The target was a bacterial HTH luxR-type domain-containing protein, possibly represented here by a single domain. Its site was a largely helical surface with adjoining loop residues, and the binder was a nanobody (VHH). All structures and all verdicts on binding below came from computation rather than experiment.

Target sequence: MDFKVSFDKLDELDKKIVALTIQEKTNSEIADLTGFSSGYIKKRLAFLFKKYNVKTKVGLVREIFKFGFCNLSI

Starting nanobody: QVQLQESGGGLVQAGGSLRLSCAASGRSISDFDVGWYRQAPGKERELVATIDDDGNPGYADSVRGRFTIARDNAKNTVYLQMNSLNPEDTAVYYCNAFYVGPLSYDVEEYWGQGTQVTVSS

Predicted complex (target, then binder):
């Protein structure tokens, strides 16, 4: 049995990564804005891609909006 | 399989220091990113510090300048040095080991059982 994790259930950093990805920030820019290494940011994105069964940031954003209206600043 | 065991928690007065250890067994974690999370009563769990497999650290704003994360791959252990502690640092601290394989589709994540840190004013 699988369940999908809604955006509201993501931890604080992952929510911020998604929000900044929607704003078209690069992994390096996200690292600078969050205070974590770009290597760590890249690996969290890989985790999110697997969690949402997508291959790219475009796919990730699509899946986030698919599950409802998003309150993120764009 | 990786098992993580935290240690070093306890009671400390405000302004004091503690050093947490996360010892891994079963397999080397040198290729893992390792992080410390904390959860205080009534709060969501938050990421505090990470160290990636290349040794680059990262910190949440609330602890930057006070906490230092380091890894010792020879001992299969990661440390969190916590200085200038204040009561808001009171929480259960969890170690997390996180691995993403070469093609970014092999993902493994392991958690310790946590260690309590209590900072009295």
């Amino acid at each position: 049995m699988d369940f999908k994790v809604s955006f509201d259930k993501l931890d604080e950093l992952d929510k911020k990564i998604v929000a900044l990805t929607i704003q078209e920030k690069t992994n390096s820019e996200i690292a600078d804005l969050t205070g974590f290494s770009s290597g760590y940011i890249k690996k969290r994105l890989a985790f999110l891609f697997k969690k949402y069964n997508v291959k790219t940031k475009v796919g990730l954003v699509r899946e986030i909006f698919k599950f409802g209206f998003c309150n993120l600043s764009i | 399989q990786v098992q993580l065991q935290e240690s070093g928690g306890g009671l400390v007065q405000a302004g004091g220091s503690l050093r947490l250890s996360c010892a891994a067994s079963g397999r080397s974690i040198s290729d893992f990113d390792v992080g410390w999370y904390r959860q205080a009563p009534g709060k969501e769990r938050e990421l505090v510090a990470t160290i990636d497999d290349d040794g680059n650290p990262g910190y949440a704003d609330s602890v930057r300048g006070r906490f230092t994360i380091a890894r010792d791959n020879a001992k299969n252990t990661v440390y969190l040095q916590m200085n200038s502690l204040n009561p808001e640092d009171t929480a259960v601290y969890y170690c997390n080991a996180f691995y993403v394989g070469p093609l970014s589709y092999d993902v493994e994540e392991y958690w310790g059982q946590g260690t309590q840190v209590t900072v009295s004013s």

Numbering is sequential along each chain and follows no antibody scheme. The target offered a loop containing G35, F36 and S37, followed by a helix bearing aromatic Y40 and F47 and basic K43, R44 and K50.

In the starting model, the binder's L47 and T50 lay against target F36 and Y40. Binder D33 in CDR1 and D53 in CDR2 formed salt bridges with target K43, while D52 and the backbone of Y59, both in CDR2, hydrogen-bonded to the target loop. CDR3 covered the helix from target K43 to K50. Each variant was made from, and compared with, the best design so far, called the reference. All edits were to the binder.

E109Q, in CDR3, greatly improved predicted binding. The glutamate had formed a salt bridge with target R44, whereas glutamine only grazed that residue. The contacts did not explain the gain, although a neutral amide may have been less costly than a carboxylate to withdraw partly from water. This variant became the reference, and Q109 was carried forward.

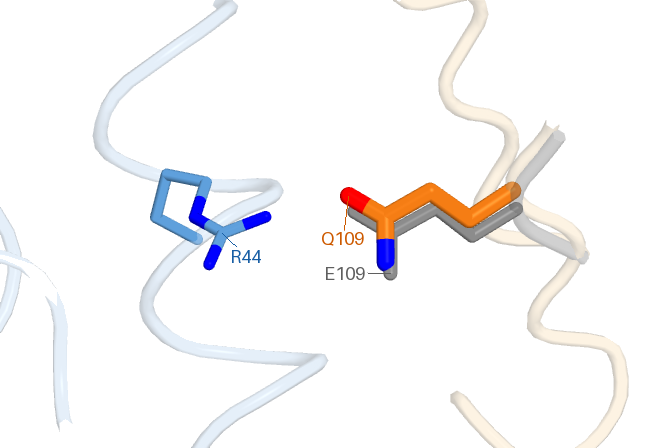
E109Q beside target R44, with the old side chain in gray, the new one in orange and the target residue in blue. Dashes in these pictures mark polar contacts in a single prediction; some don't hold up in repeat predictions, and the text doesn't count them.

With Y59M and V100R together, predicted binding was sharply reduced. Binder Y59 had made a backbone-to-backbone hydrogen bond with target G35, and V100 had rested against target K43. The variant could not be placed reliably on the target. Methionine retains the backbone groups for that bond, so an arginine beside the target's positive lysine was the more obvious suspect, but neither edit was tested alone.

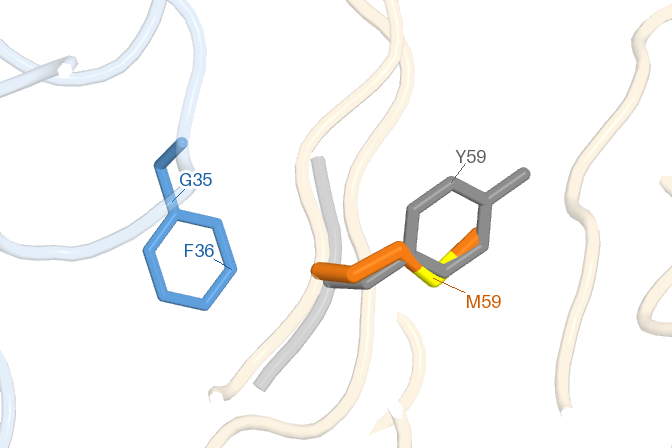
Y59M with target G35 and F36.

Combining D52Y with Y105N also caused a large reduction in predicted binding. In the reference, D52 hydrogen-bonded to target S37 and Y105 made a backbone hydrogen bond with target K50. No dependable bound arrangement emerged after the edits. A tyrosine ring may have been too large for the aspartate's place, though the CDR3 edit could have contributed.

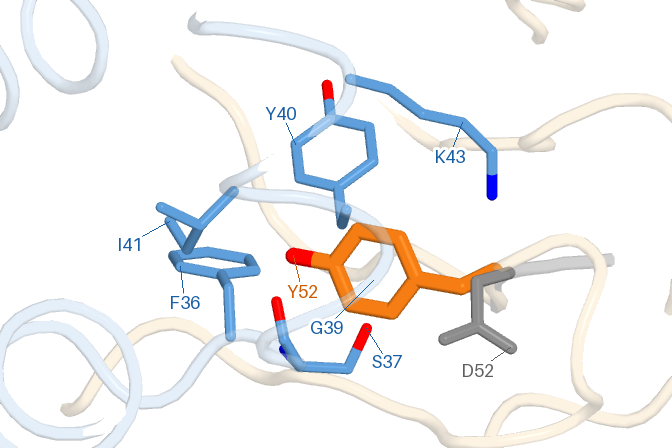
D52Y laid onto the reference pose, near target F36, S37, Y40 and K43.

P57L, in CDR2, reduced predicted binding. Proline and leucine alike only brushed target S37. Elsewhere, binder Y37 and Q109 gained hydrogen bonds to target Y40 and R44, respectively, and binder E44 gained a salt bridge with target K15. These additions did not account for the decline. One possibility is that proline's rigid ring had helped to hold CDR2 in shape.

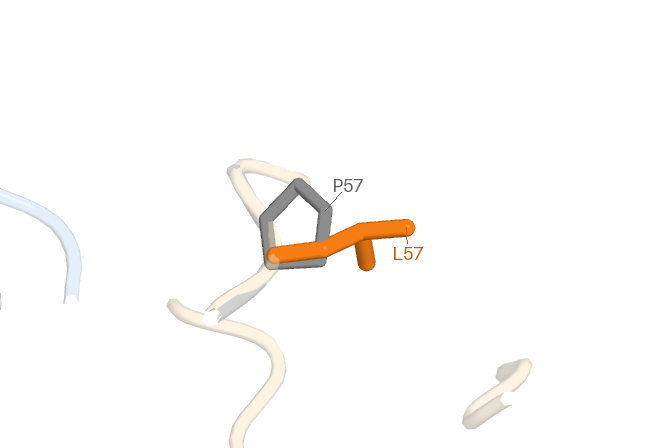
P57L, with no target residue close enough to be drawn.

Predicted binding was greatly reduced by D52G alone. The hydrogen bond to target S37 disappeared, and glycine made no lasting contact in its place. Binder E44 again paired with target K15, and Q109 with target R44, without making up the loss. The aspartate probably helped to fasten CDR2 to the target loop, and glycine's flexibility may have added to the cost of removing it.

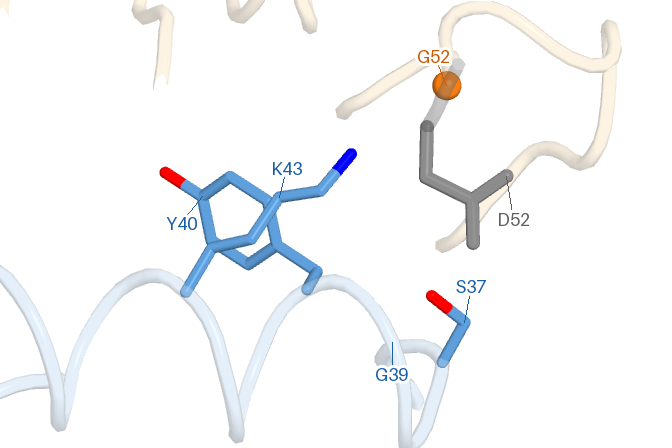
D52G with target S37, G39, Y40 and K43.

The variant carrying T50P and Y59Q showed severely reduced predicted binding. T50 had sat against target F36 and Y40, near the backbone bond between binder Y59 and target G35, and the new residues had no trustworthy position. Proline lacks an amide hydrogen and often disturbs β-strands, so it may have distorted this part of the nanobody. Its effect could not be separated from that of glutamine.

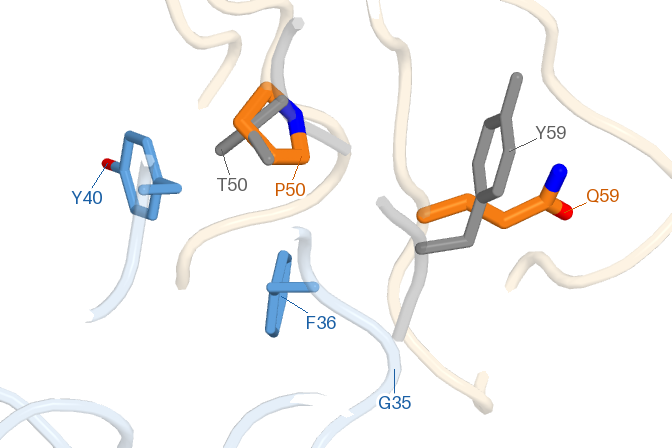
T50P and Y59Q with target G35, F36 and Y40.

T50R paired with Y105F reduced predicted binding by a wide margin. The original residues had met the target's F36 and Y40 rings and its K50, respectively, but the variant's placement was uncertain. Phenylalanine could in principle preserve a backbone hydrogen bond. A long, charged arginine against the aromatic rings seemed harder to accommodate, though this remained an inference.

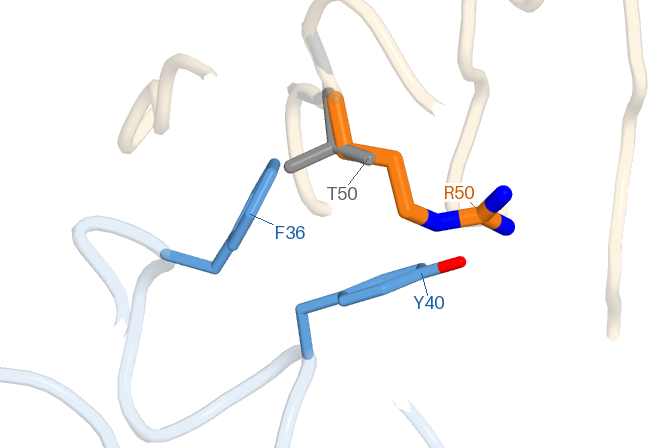
T50R superimposed on the reference pose beside target F36 and Y40.

When D52S and G58Y were introduced, predicted binding was much reduced. D52 had supplied the hydrogen bond to target S37, while G58 had skimmed target G35, F36 and S37. The model gave no convincing complex. Serine can hydrogen-bond but lacks aspartate's reach and charge, and tyrosine needs room that glycine does not, so either edit might have spoiled the fit to the loop.

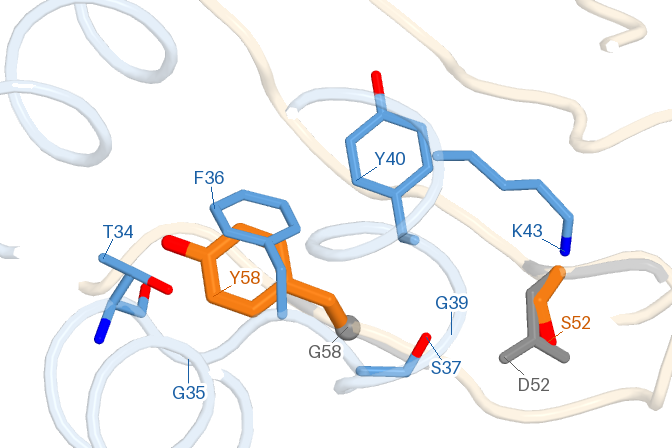
D52S and G58Y laid onto the reference pose, near target G35, F36, S37, Y40 and K43.

Y59F with V107D strongly reduced predicted binding. Before the edits, Y59 had bonded to target G35 and V107 had leaned on target K50; afterwards, no contacts could be assigned with confidence. An aspartate near lysine might look attractive, but lysine also presents a hydrocarbon stem, which valine may have suited better. Loss of the tyrosine hydroxyl could not be excluded as a cause.

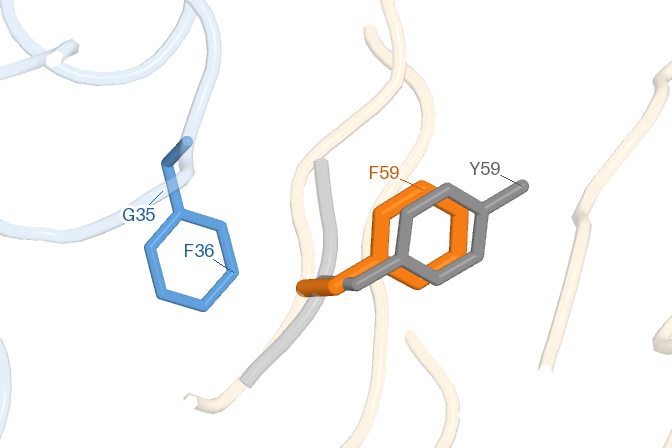
Y59F beside target G35 and F36.

The edits D33S and D53G left predicted binding greatly reduced. Both aspartates had formed salt bridges with target K43, and D33 had also nestled against Y40 and K43 on the target helix. The variant found no well-defined position. Small neutral residues could not balance the lysine's charge, which plausibly removed an anchor, although the share of each edit was unknown.

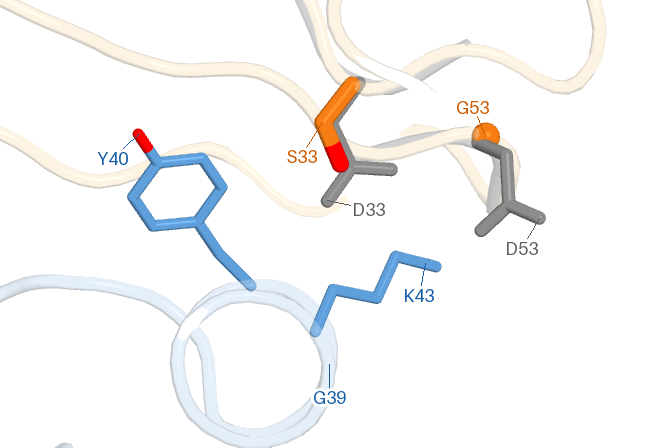
D33S and D53G overlaid on the reference pose with target G39, Y40 and K43.

On its own, D33L sharply reduced predicted binding. Aspartate had combined close contact with target Y40 and K43 with a salt bridge to the latter, whereas the leucine variant could not be positioned reliably. Leucine branches at the same point but is larger and nonpolar. Position 33 therefore appeared to need charge, compactness or both, even with binder D53 still present.

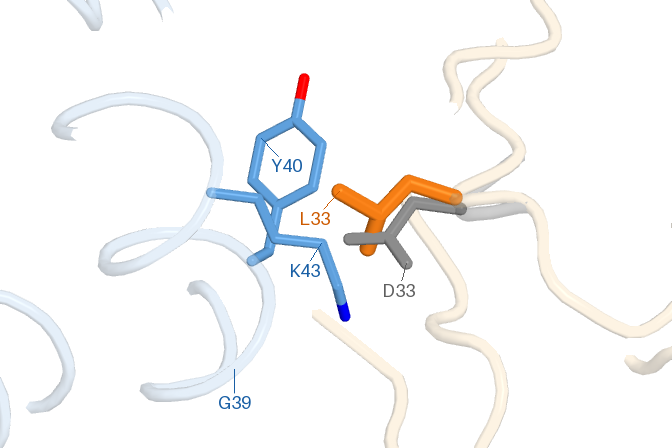
D33L laid onto the reference pose beside target G39, Y40 and K43.

A large reduction in predicted binding followed Y59I and V100A. These edits affected the backbone partner of target G35 and the valine lying against target K43, and they left the bound arrangement unresolved. Isoleucine's branching near the backbone might have shifted the former, while alanine offered less nonpolar surface than the latter. The paired edits did not distinguish these explanations.

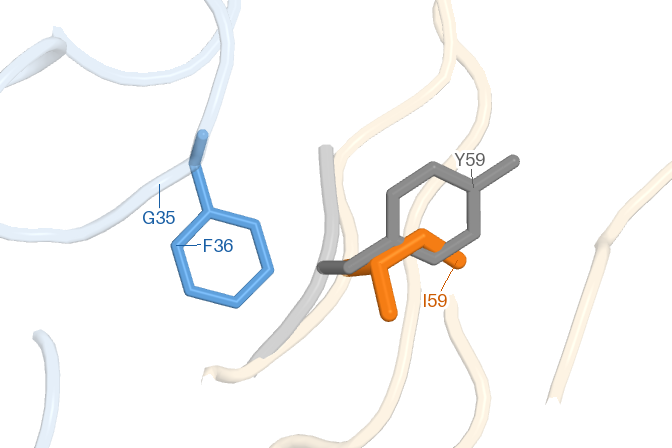
Y59I next to target G35 and F36.

T50L together with D53A reduced predicted binding. Leucine still lay against target F36 and Y40, but alanine gave up the salt bridge to target K43 and made no stable contact. Binder D33 also lost its packing against that lysine, and D52 its hydrogen bond to target S37. New contacts from binder E44, F98 and Q109 to target K15, Y40 and R44, respectively, did not compensate. Leucine could thus be accommodated, but the combined edits seemed to loosen the neighboring polar network.

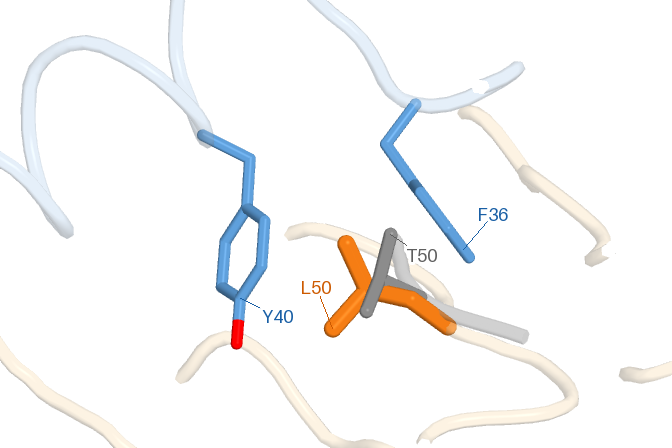
T50L with target F36 and Y40.

Predicted binding was heavily reduced in the variant with D33Q and G58I. D33 had engaged target Y40 and K43, and G58 had lightly touched the target loop, but no credible complex was obtained with their replacements. Glutamine kept polarity without the charge, while isoleucine added bulk close to the loop. Either could have been responsible.

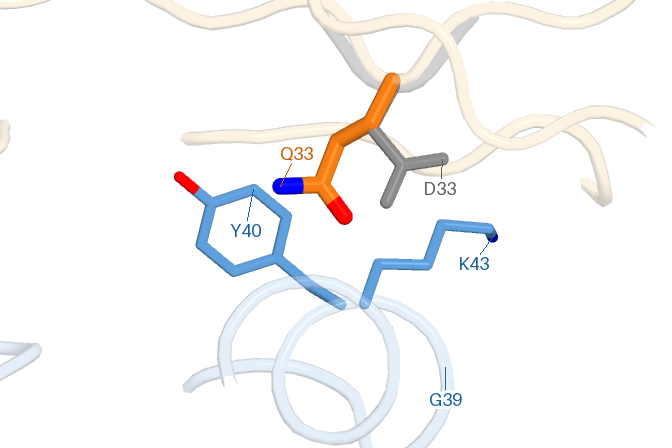
D33Q superimposed on the reference pose with target G39, Y40 and K43.

G58R alone greatly reduced predicted binding. Glycine had made only glancing contact with target G35, F36 and S37, yet with arginine the nanobody had no reliable placement. Along with the tyrosine and isoleucine variants, this suggested that the absence of a side chain let the backbones approach closely, or allowed a shape that CDR2 needed. The reference remained the design carrying only E109Q.

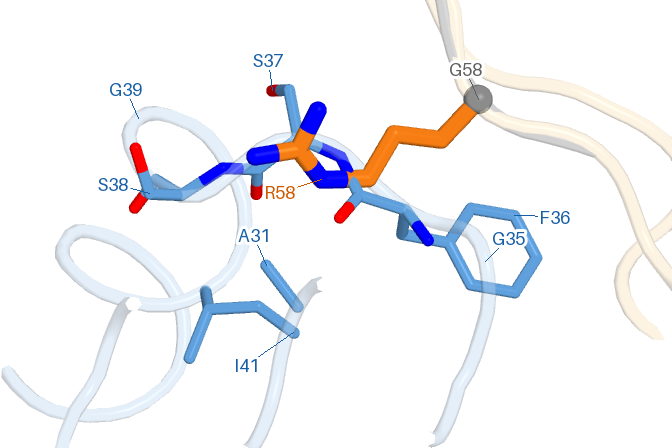
G58R laid onto the reference pose, with target residues including G35, F36, S37 and S38.

L103G and S104P, adjacent edits in CDR3, greatly improved predicted binding. L103 had made no persistent contact, whereas glycine formed a backbone hydrogen bond with target K50. S104 had brushed target A46 and K50, and proline brushed only K50. Nearby, binder G101 gained a backbone hydrogen bond to that lysine as Y105 lost its own, and binder V100 shifted from target K43 to target F47 and K50.

Glycine permits unusual backbone angles and proline restricts them, so together they may have favored a turn that presented the backbone to the lysine. Neither could be credited separately. Both edits were carried forward with Q109 in the new reference.

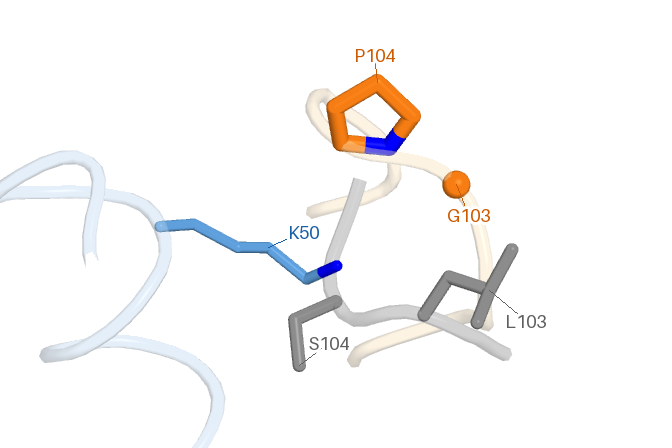
L103G and S104P beside target K50, with the earlier binder laid onto the variant's pose.

Against this reference, D33E with G58D severely reduced predicted binding. D33 had still been engaging target Y40 and K43, and G58 skimming the target loop; the variant's contacts could not be determined. Glutamate preserved the charge, but its extra length may have misplaced the carboxylate. Alternatively, a side chain at binder position 58 may have been enough, as G58R had suggested.

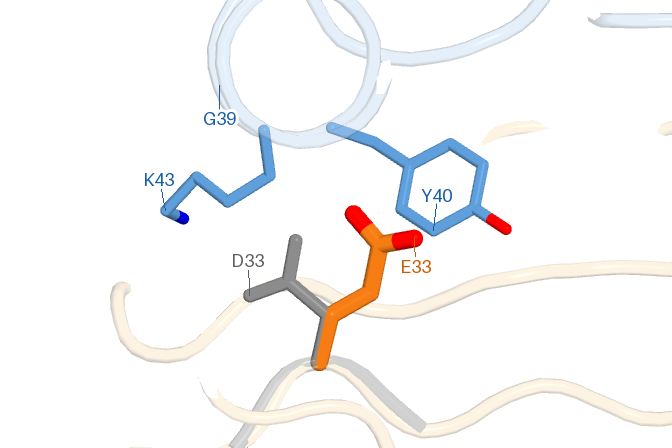
D33E overlaid on the reference pose near target G39, Y40 and K43.

V107Q produced a large reduction in predicted binding. Glutamine lay against target F47 and K50 just as valine had, and binder F98 gained contact with target Y40, so the contacts alone offered no explanation. A compact nonpolar side chain probably suited the aromatic ring and lysine stem better than a flexible amide, a reading consistent with the earlier variant containing V107D. The edit was not kept.

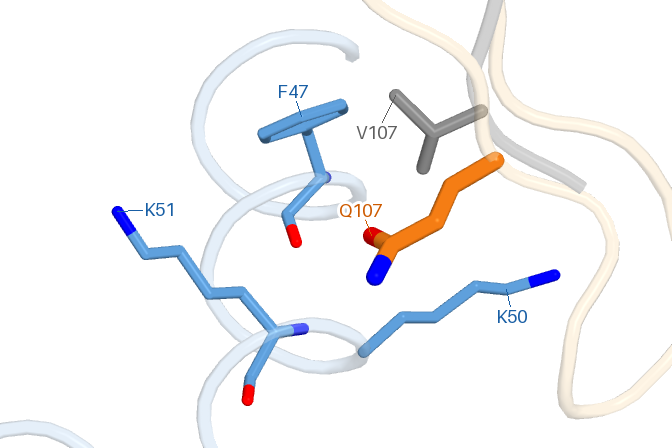
V107Q with target F47, K50 and K51.

The best design overall carried E109Q, L103G and S104P. Its predicted binding was greatly improved over the start, and its interface was modelled with confidence.

Final nanobody: QVQLQESGGGLVQAGGSLRLSCAASGRSISDFDVGWYRQAPGKERELVATIDDDGNPGYADSVRGRFTIARDNAKNTVYLQMNSLNPEDTAVYYCNAFYVGPGPYDVEQYWGQGTQVTVSS

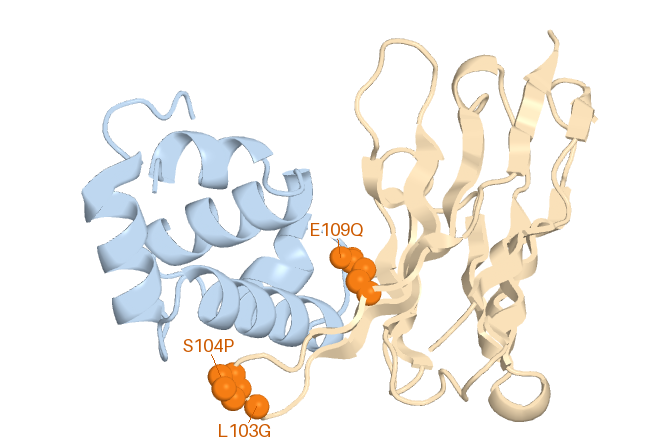
The whole final complex, with the target in pale blue, the binder in pale orange and the side chains that differ from the start as orange spheres.

The predictions favored a binder that met the target loop and the start of the following helix with short side chains. Binder D33 and D53 paired with target K43, D52 hydrogen-bonded to target S37, and G58 lay close to the loop. Single edits supported keeping D33, D52 and G58, as well as P57. Binder L47 and T50 covered target F36 and Y40, and the backbone of Y59 bonded to target G35. The side-chain preferences at binder positions 50, 53 and 59 were less certain, because these were edited only in pairs.

Further along the helix, the predictions favored nonpolar cover around target F47 from binder F98, V100 and V107, and a CDR3 containing G103 and P104, with backbone hydrogen bonds from G101 and G103 to target K50. Neutral glutamine was preferred to glutamate at binder position 109, so an acid opposite a basic residue was not always an advantage. The changes to avoid in the binder, on these predictions, were removing the aspartates facing target S37 and K43, adding bulk at position 58 and making position 107 polar. Contacts gained elsewhere did not repay the loss of these features.